# Editing a minibinder against bacterial heme oxygenase

Target, a bacterial heme oxygenase: MSQADQSTMVVAMSRFVVANGMGEQVRAAFLDRPHFVDQARGFVRMEVLIPHDQPAEFWLMTWWTDEDSFRTWHRGHTFRDSHAGIPRGLKLDPKQTSLRMFNQLCR

Starting minibinder: GIPGRAKAEAEKDGKTFFIILNLDKGWVFITVEDGDKIEEFFYNLDDPDAEILESELTDNELRVRLRIRDYIIYIYQSNDYSSARIE

Modelled complex:
């Protein structure tokens, strides 16, 4: 029973790379941003990761109880919360923007 | 009036596109759902692969024709309605 609950938990990883030297401004924006996603049904947590050797690369990780909860938030995110905290003048490398979905195998 | 931002949804080739356009900050964000697959794309509007072909902003409506690579995207946004179409 508890293992079935683990097998339905998913993780979404949104990866992007800052192209115009504004990495520090993006870091500051994440540190100060309101946690709007905390209100979403099925949301568990969010973590933002930066590779040790790629300071302009960001991994936005979100944990969800199920994929439908993520999809609902993600669609609503695109309609309501369209990155309102994005710094003015930010440029991302469109060739290095991606999203990956994961099933959580274990904790 | 309506700010220079739009959020709309379109269908093309069996995929659903969720489009967020921010004219004020100069970017477009696109999520594509295709069954189990979900993809995200971000374009700066001054990128060679992205171009505002036409735009009209009134007090009540925003209309945009946008090129992303080979796609032409038409976006309409009012206070209580939005739509998009992809050629």
């Amino acid at each position: 029973m508890s293992q079935a609950d683990q097998s339905t938990m998913v993780v979404a990883m949104s990866r992007f790379v800052v192209a115009n030297g504004m990495g520090e401004q993006v870091r500051a924006a994440f540190l100060d941003r309101p946690h709007f996603v905390d209100q979403a049904r099925g949301f568990v947590r969010m973590e933002v990761l930066i590779p040790h050797d790629q300071p302009a690369e960001f991994w936005l990780m979100t944990w969800w109880t199920d994929e439908d909860s993520f999809r609902t938030w993600h669609r609503g995110h695109t309609f309501r919360d369209s990155h309102a905290g994005i710094p003015r003048g930010l440029k991302l490398d469109p060739k290095q923007t991606s999203l990956r979905m994961f099933n959580q195998l274990c904790r | 009036g309506i700010p220079g931002r739009a959020k709309a949804e379109a269908e093309k080739d069996g995929k659903t596109f969720f489009i967020i356009l921010n004219l004020d900050k100069g970017w477009v964000f696109i999520t594509v759902e295709d069954g189990d697959k979900i993809e995200e794309f971000f374009y700066n509007l001054d990128d060679p692969d992205a171009e505002i072909l036409e735009s009209e902003l009134t007090d009540n409506e925003l209309r945009v024709r946008l090129r992303i690579r080979d796609y032409i995207i038409y976006i309409y946004q009012s206070n209580d309605y939005s739509s998009a179409r992809i050629e």

Every structure and outcome described here comes from a computed model of the complex, and none is measured.

## p.Thr31Leu, p.Glu40His, p.Asp46Trp and p.Asp47Val

The starting design is the first baseline. Its Thr31 rests against target His74, and its Glu40 hydrogen-bonds to target Ser14 and His74 while touching Leu99. In a binder loop, Asp46 forms a salt bridge with target Lys91, and Asp47 grazes target Pro94.

With all four replaced, predicted affinity is far lower than the baseline's. The candidate has no reliable bound arrangement, so its contacts cannot be read. Crowding or lost hydrogen bonds near target His74 may contribute, but no single edit can be blamed. All are dropped.

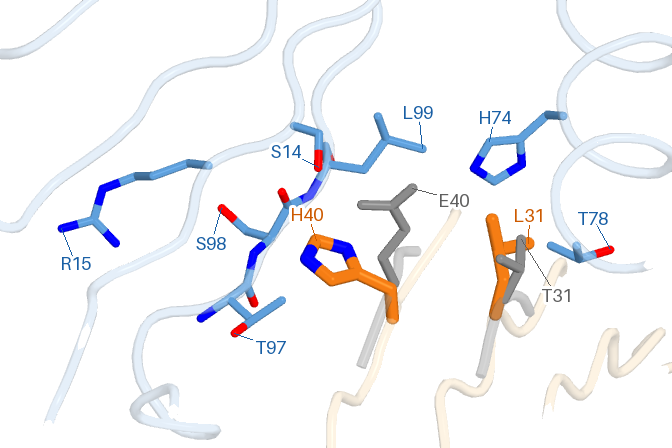
Binder edits p.Glu40His and p.Thr31Leu are laid onto the baseline's pose near target Ser14, His74 and Leu99, with old side chains gray, new ones orange and target residues blue. Here and below, any dashes link polar atoms that lie close in one sampled model; the text follows the consensus of the predictions, so the two can differ.

## p.Glu9Arg and p.Tyr81Glu

Neither Glu9, on the binder's first strand, nor Tyr81, in one of its loops, has a lasting contact with the target.

Following these edits, predicted affinity is roughly maintained. The new side chains also find no steady partner, which probably explains why the altered charges matter so little. The baseline stays.

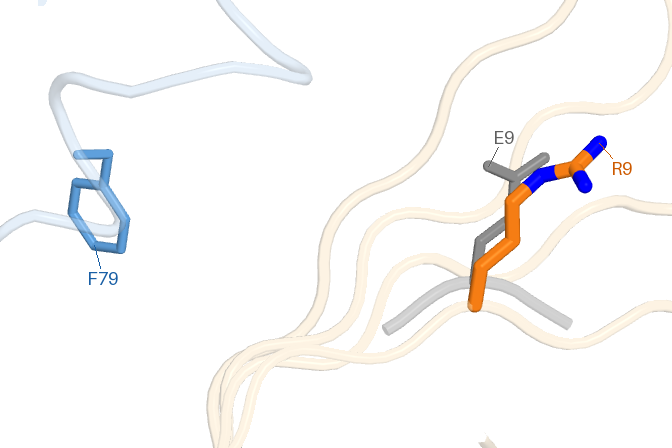
Binder edit p.Glu9Arg is shown with target Phe79.

## p.Ile38Arg

Ile38, on the binder's fourth strand, lies against target Arg71 and Leu99.

The edit greatly destabilizes the modelled complex and is dropped. The binder can no longer be placed with confidence. Isoleucine suits both a leucine and the hydrocarbon stem of an arginine, whereas the replacement probably spoils that packing and brings a positive charge up to target Arg71.

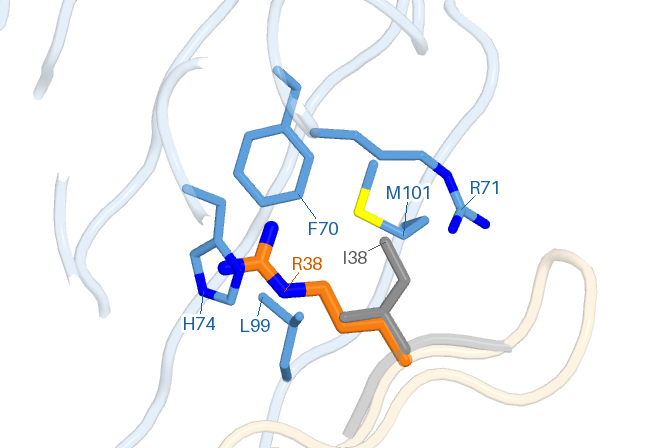
Binder edit p.Ile38Arg is laid onto the baseline's pose near target Phe70, Arg71 and Leu99.

## p.Lys7Phe and p.Thr31Ser

Binder Lys7, on the first strand, has no steady target partner. Binder Thr31, on the third, touches target His74.

With these edits, affinity is expected to increase, and the candidate becomes the baseline. Phe7 lies against target Arg80, and Ser31 hydrogen-bonds to target His74. The binder also shifts: its Ile20 reaches target Arg80 and His83, its Phe29 reaches His83, and its Gly35 loses a backbone hydrogen bond to target Arg71. Aromatic rings pair well with arginine, and the added packing plausibly helps, though this candidate cannot separate the two edits.

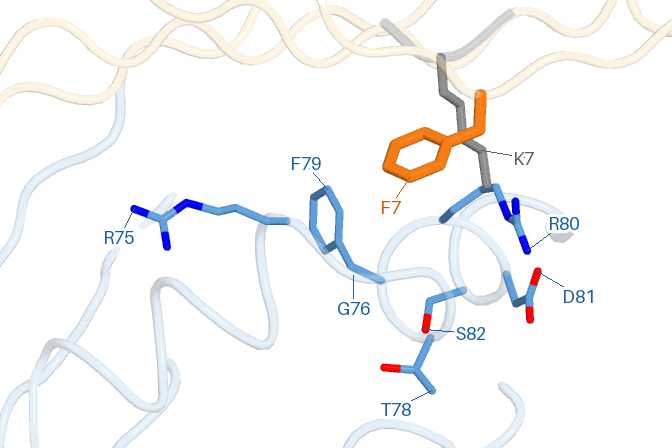
Binder edit p.Lys7Phe is shown with target Arg75, Phe79 and Arg80.

## p.Phe7Leu

Leucine replaces the binder ring that now touches target Arg80.

The edit essentially leaves predicted binding as it was. Leu7 contacts target His77 and Arg80, suggesting that a nonpolar side chain can serve here without being aromatic. The baseline keeps Phe7.

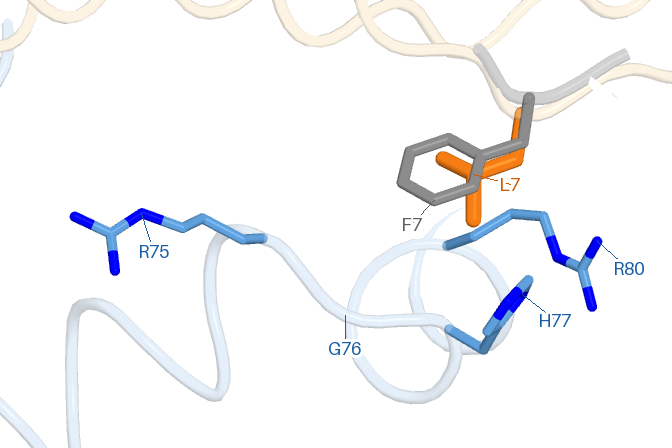
Binder edit p.Phe7Leu is shown with target His77 and Arg80.

## p.Lys25Phe and p.Ile38Asp

From a binder loop, Lys25 hydrogen-bonds to the backbone of target Ala84 and Ile86. Binder Ile38 sits against target Phe70, Arg71 and Leu99.

After these edits, predicted affinity is lower, and neither is kept. Phe25 leans on target Arg88, but its ring cannot replace lysine's hydrogen bonds. Asp38 forms a salt bridge with target Arg71 and still touches Leu99. The binder also loses hydrogen bonds from Ser31 to target His74 and from the Asp36 backbone to target Arg71, and its Ile20 leaves target Phe79. The new charge pair apparently cannot offset these losses.

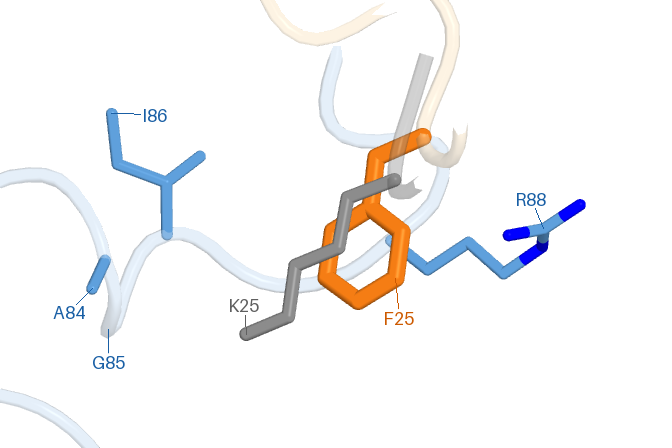
Binder edit p.Lys25Phe is shown with target Ala84, Ile86 and Arg88.

## p.Asp46Glu

Binder Asp46 forms a salt bridge with target Lys91. Glutamate keeps the charge and lengthens this loop side chain by one carbon.

This candidate's predicted affinity is far higher than the baseline's, and the edit is carried forward. Glu46 has no steady target contact, while binder Asn44 gains a hydrogen bond to the backbone of target Gly89. The neighbouring strand may settle more comfortably, but the contacts do not explain so large a gain.

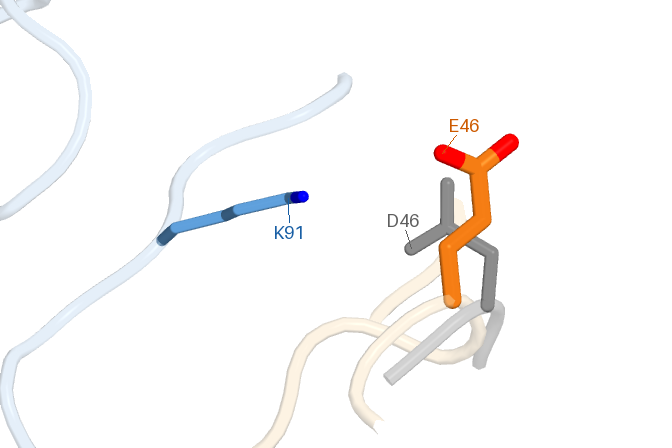
Binder edit p.Asp46Glu is shown with target Lys91.

## p.Asp36Arg

Asp36, in a binder loop, hydrogen-bonds through its backbone to target Arg71.

Following the charge reversal, computed affinity holds about level. Arg36 keeps the backbone bond and forms a salt bridge with target Glu67, but it also sits near the positive charge of target Arg71. Attraction and repulsion may cancel. The baseline is unchanged.

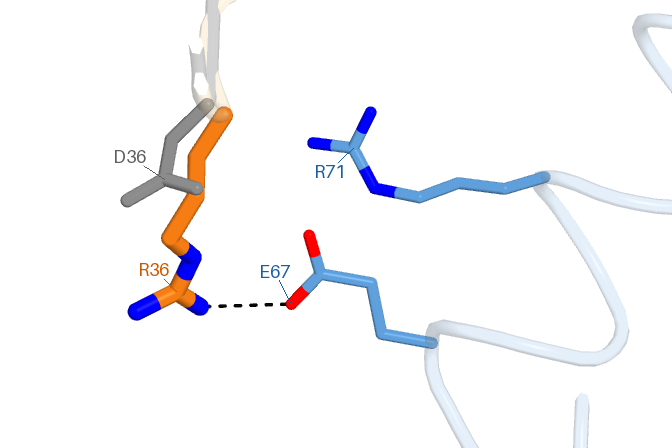
Binder edit p.Asp36Arg is shown with target Glu67 and Arg71.

## p.Asp24Glu

Binder Asp24, another loop residue, uses its backbone to hydrogen-bond to target Arg88.

The edit leaves the modelled complex about as stable as before and is not adopted. Glu24 makes the same bond, which presumably depends little on the length of the side chain.

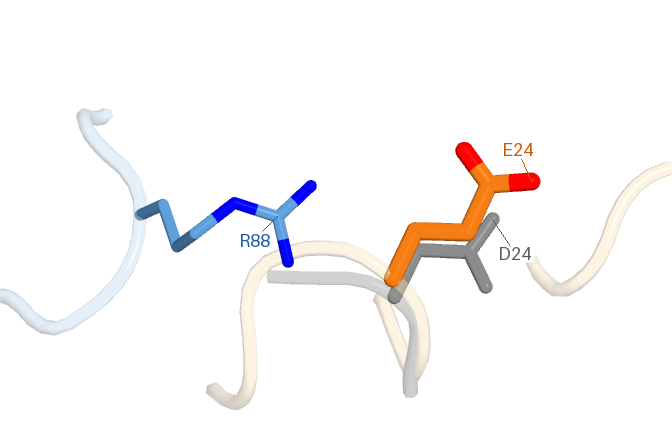
Binder edit p.Asp24Glu is shown with target Arg88.

## p.Lys25Val and p.Asn44Gly

Binder Lys25 hydrogen-bonds to the backbone of target Ala84 and Ile86, touches Arg88 and pairs backbone to backbone with Gly89. Binder Asn44, on the fourth strand, bonds to the backbone of target Gly89 and Leu90 and rests on Lys91.

With both replaced, affinity is expected to fall sharply, so the baseline stays. Val25 retains only the contact with target Arg88, Gly44 has no steady partner, and binder Asp36 ends up near the like charge of target Glu67. Losing the hydrogen bonds along the target's backbone is the likely cause, though each edit's share is unknown.

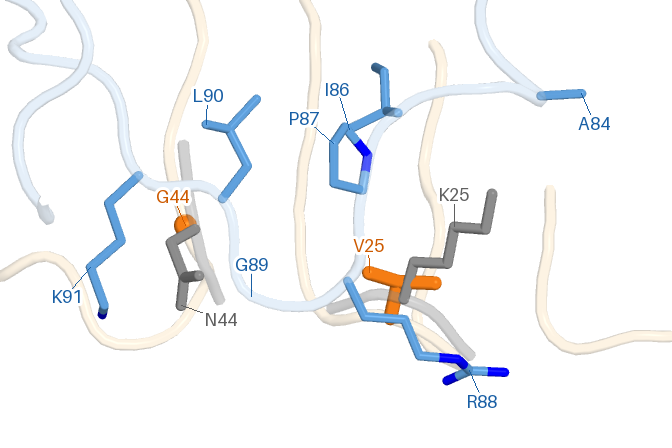
Binder edits p.Lys25Val and p.Asn44Gly are shown with target Ala84 and Ile86 through Lys91.

## p.Phe18Tyr and p.Asp36Arg

Phe18, on the binder's second strand, lies against target Arg75, and the backbone of binder Asp36 bonds to target Arg71.

In effect, the pair leaves predicted binding where it was and is not adopted. Tyr18 keeps the contact with target Arg75, as expected of a similar ring. Arg36 again keeps its backbone bond and pairs with target Glu67 close to Arg71, while binder Glu40 loses its packing against target His74. These small changes appear to balance.

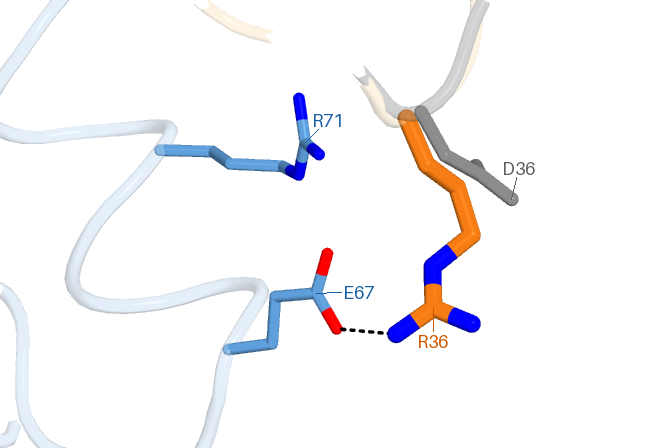
Binder edit p.Asp36Arg is shown beside target Glu67 and Arg71.

## p.Gly26Met

Gly26, on the binder's third strand, makes no lasting contact with the target.

After the edit, predicted affinity is about the same, and the baseline stays. Met26 only brushes target Arg88, but the surroundings rearrange. Binder Trp27 gains a hydrogen bond to the backbone of target Ile86, and binder Glu46 and Asp47 form salt bridges with target Arg88 and Lys91, respectively. Meanwhile, binder Asp24 loses its bond to target Arg88, and binder Lys25 loses those to target Ile86 and Gly89. The trade seems roughly even.

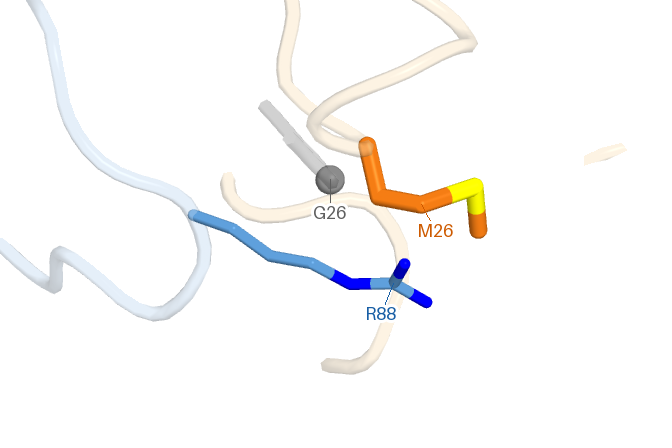
Binder edit p.Gly26Met is shown with target Arg88.

## p.Asp24Glu, p.Glu33Tyr, p.Ile38Ser and p.Glu40Tyr

In the binder, the Asp24 backbone bonds to target Arg88, and third-strand Glu33 forms a salt bridge with target Arg75. Ile38 touches target Arg71 and Leu99, and Glu40 hydrogen-bonds to target Ser14 and His74.

Together, the edits severely destabilize the modelled complex and are dropped. No dependable binding position emerges. Since p.Asp24Glu alone is neutral, suspicion falls on the others, which remove a charge pair, shrink a nonpolar contact and put a bulky ring into a polar site.

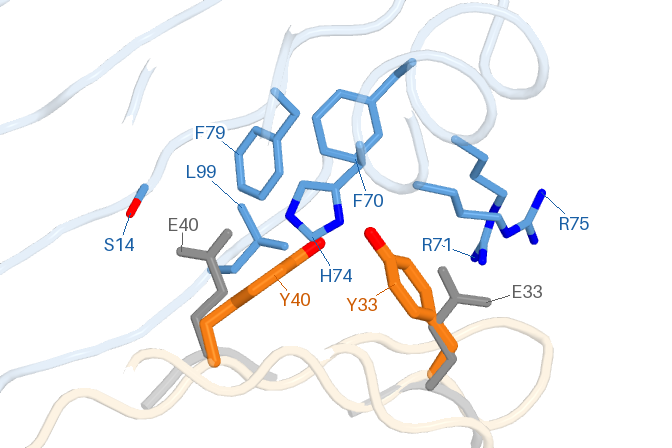
Binder edits p.Glu40Tyr and p.Glu33Tyr are laid onto the baseline's pose near target Ser14, His74, Arg75 and Leu99.

## p.Phe7Ile, p.Phe18Leu, p.Ser31Thr and p.Phe42His

Binder Phe7 and Phe18 lie against target Arg80 and Arg75, respectively, and binder Ser31 grazes target His74. Phe42, on the binder's fourth strand, nestles among target Ile86, Leu90 and Leu92.

With these edits, affinity is expected to drop steeply, and none is kept. Ile7 still touches target Arg80, Leu18 moves to target Phe79 and Arg80, and Thr31 meets target His74 and Phe79. His42 touches both target leucines and bonds to the Leu90 backbone, but loses Ile86. Binder Glu9 gains a salt bridge with target Arg80, and binder Trp27 a hydrogen bond to target Ile86. A polar histidine in a greasy patch, or the missing ring beside target Arg75, may outweigh these gains.

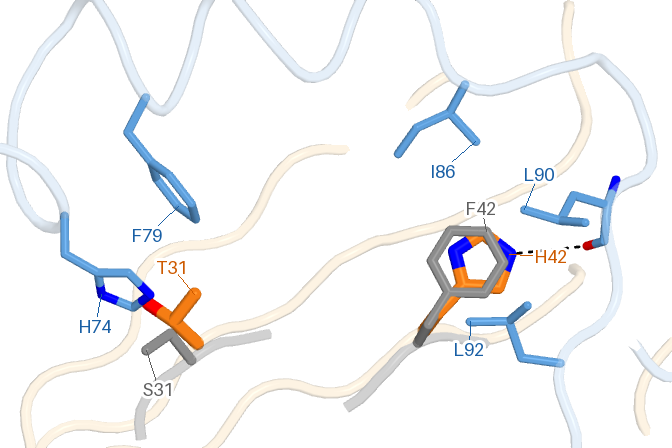
Binder edits p.Phe42His and p.Ser31Thr are shown with target His74, Phe79, Ile86, Leu90 and Leu92.

## p.Glu56Asp

Glu56, on the binder's fifth strand, has no steady partner on the target.

The candidate's predicted affinity is similar to that of the baseline, which stays. Asp56 has no partner either, so the shorter side chain probably makes no difference to the interface.

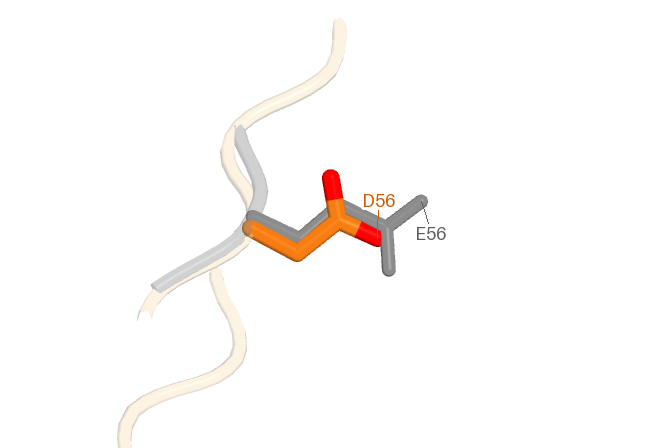
Binder edit p.Glu56Asp is shown with no target residue near enough to draw.

## p.Phe18Tyr, p.Gly26Met, p.Asp36Arg and p.Pro48Glu

Binder Phe18 touches target Arg75, and the backbone of binder Asp36 bonds to target Arg71. The binder's Gly26 and loop residue Pro48 make no lasting target contact.

Following these edits, predicted affinity increases, and the candidate becomes the baseline. Tyr18 stays on target Arg75, Arg36 pairs with target Glu67 near Arg71, and Met26 brushes target Arg88. The exchange of bonds seen with p.Gly26Met alone returns, including the salt bridges to target Arg88 and Lys91. Glu48 has no steady partner.

The first three edits are neutral in earlier candidates. Small benefits may add up, or binder Glu48 may attract this positively charged target surface from a distance, but the contacts do not settle the question.

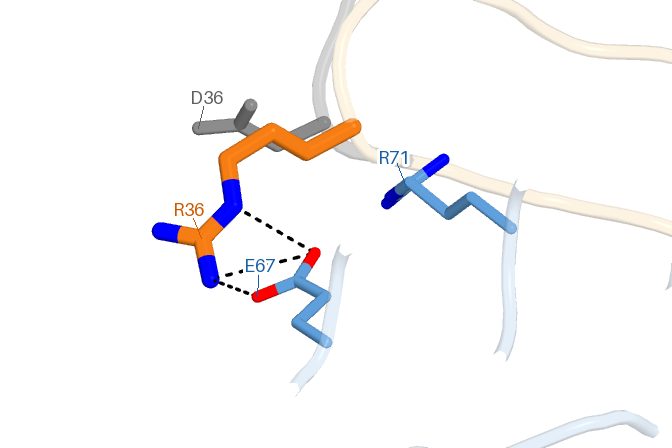
Binder edit p.Asp36Arg is shown near target Glu67 and Arg71.

## p.Ser31Thr

Binder Ser31 only just reaches target His74, and this edit restores the starting threonine.

The edit leaves the stability of the modelled complex essentially unchanged, so Ser31 stays. Thr31 sits more fully against target His74, and binder Glu33 gains a salt bridge with target Arg71. Either small hydroxyl side chain seems to fit, which suggests that p.Lys7Phe mattered more in the earlier pair, although the surrounding sequence has since changed.

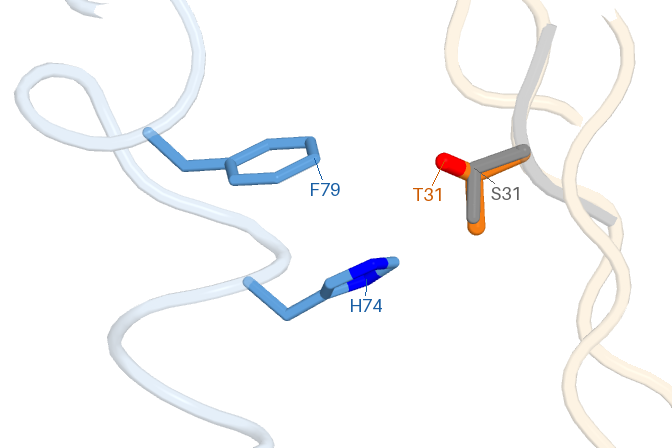
Binder edit p.Ser31Thr is shown with target His74 and Phe79.

## p.Phe7Tyr and p.Ile38Lys

Binder Phe7 rests on target Arg80, and binder Ile38 on target Arg71 and Leu99.

With this pair, affinity is expected to decrease greatly, and both edits are dropped. The binder has no trustworthy placement. Lys38 is the likelier cause, since arginine alone at that position has a similar effect, but a contribution from Tyr7 cannot be excluded.

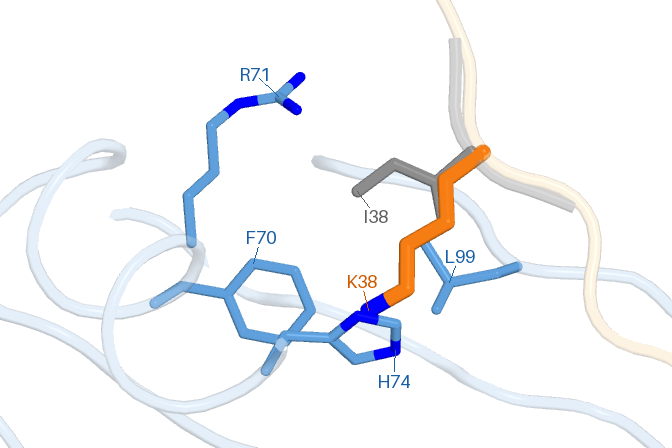
Binder edit p.Ile38Lys is laid onto the baseline's pose near target Phe70, Arg71 and Leu99.

## The final design

The best design carries p.Lys7Phe, p.Phe18Tyr, p.Gly26Met, p.Thr31Ser, p.Asp36Arg, p.Asp46Glu and p.Pro48Glu. Its interface is modelled with confidence, and it is predicted to bind far better than the starting design.

Final sequence: GIPGRAFAEAEKDGKTFYIILNLDKMWVFISVEDGRKIEEFFYNLEDEDAEILESELTDNELRVRLRIRDYIIYIYQSNDYSSARIE

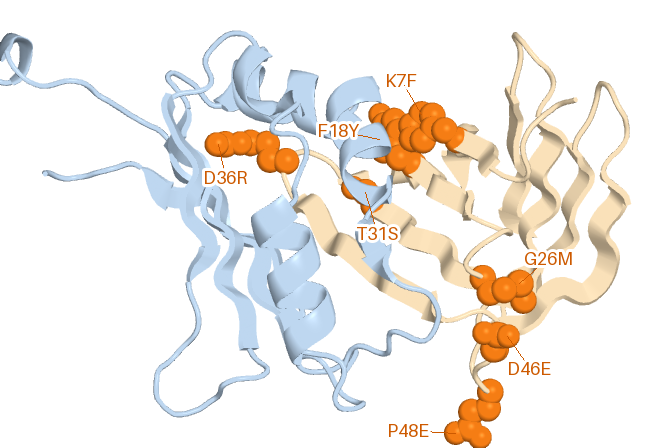
The final complex is shown with the target pale blue, the binder pale orange and the side chains that differ from the start as orange spheres.

## What this target wants from a binder

The predictions favor nonpolar side chains on the binder's fourth strand: Ile38 against target Arg71 and Leu99, and Phe42 against target Ile86, Leu90 and Leu92. Binder position 7 accepts phenylalanine or leucine against target Arg80, and position 18 accepts phenylalanine or tyrosine against target Arg75. Binder Ile20, Trp27 and Phe29 add packing around target Phe79, His83 and Ile86, though no candidate tests them.

The favored designs also keep polar side chains that hold the target's backbone, with binder Lys25 at target Ala84 and binder Asn44 at target Gly89 and Leu90. They retain binder Glu40 at target Ser14 and His74, binder Glu33 at target Arg75, and serine or threonine at binder position 31. Most of this evidence comes from combined edits. The clearest single gain is glutamate over aspartate at binder position 46, in an acidic loop that ultimately pairs with target Arg88 and Lys91.

The predictions argue against charged or polar residues at binder position 38, especially positive ones, and against stripping the hydrogen-bonding side chains from positions 25 and 44 together. Candidates with a ring at position 40 or histidine at position 42 also fare poorly, always alongside other edits. An added salt bridge is a weak guide by itself, since several appear here with no predicted gain in affinity.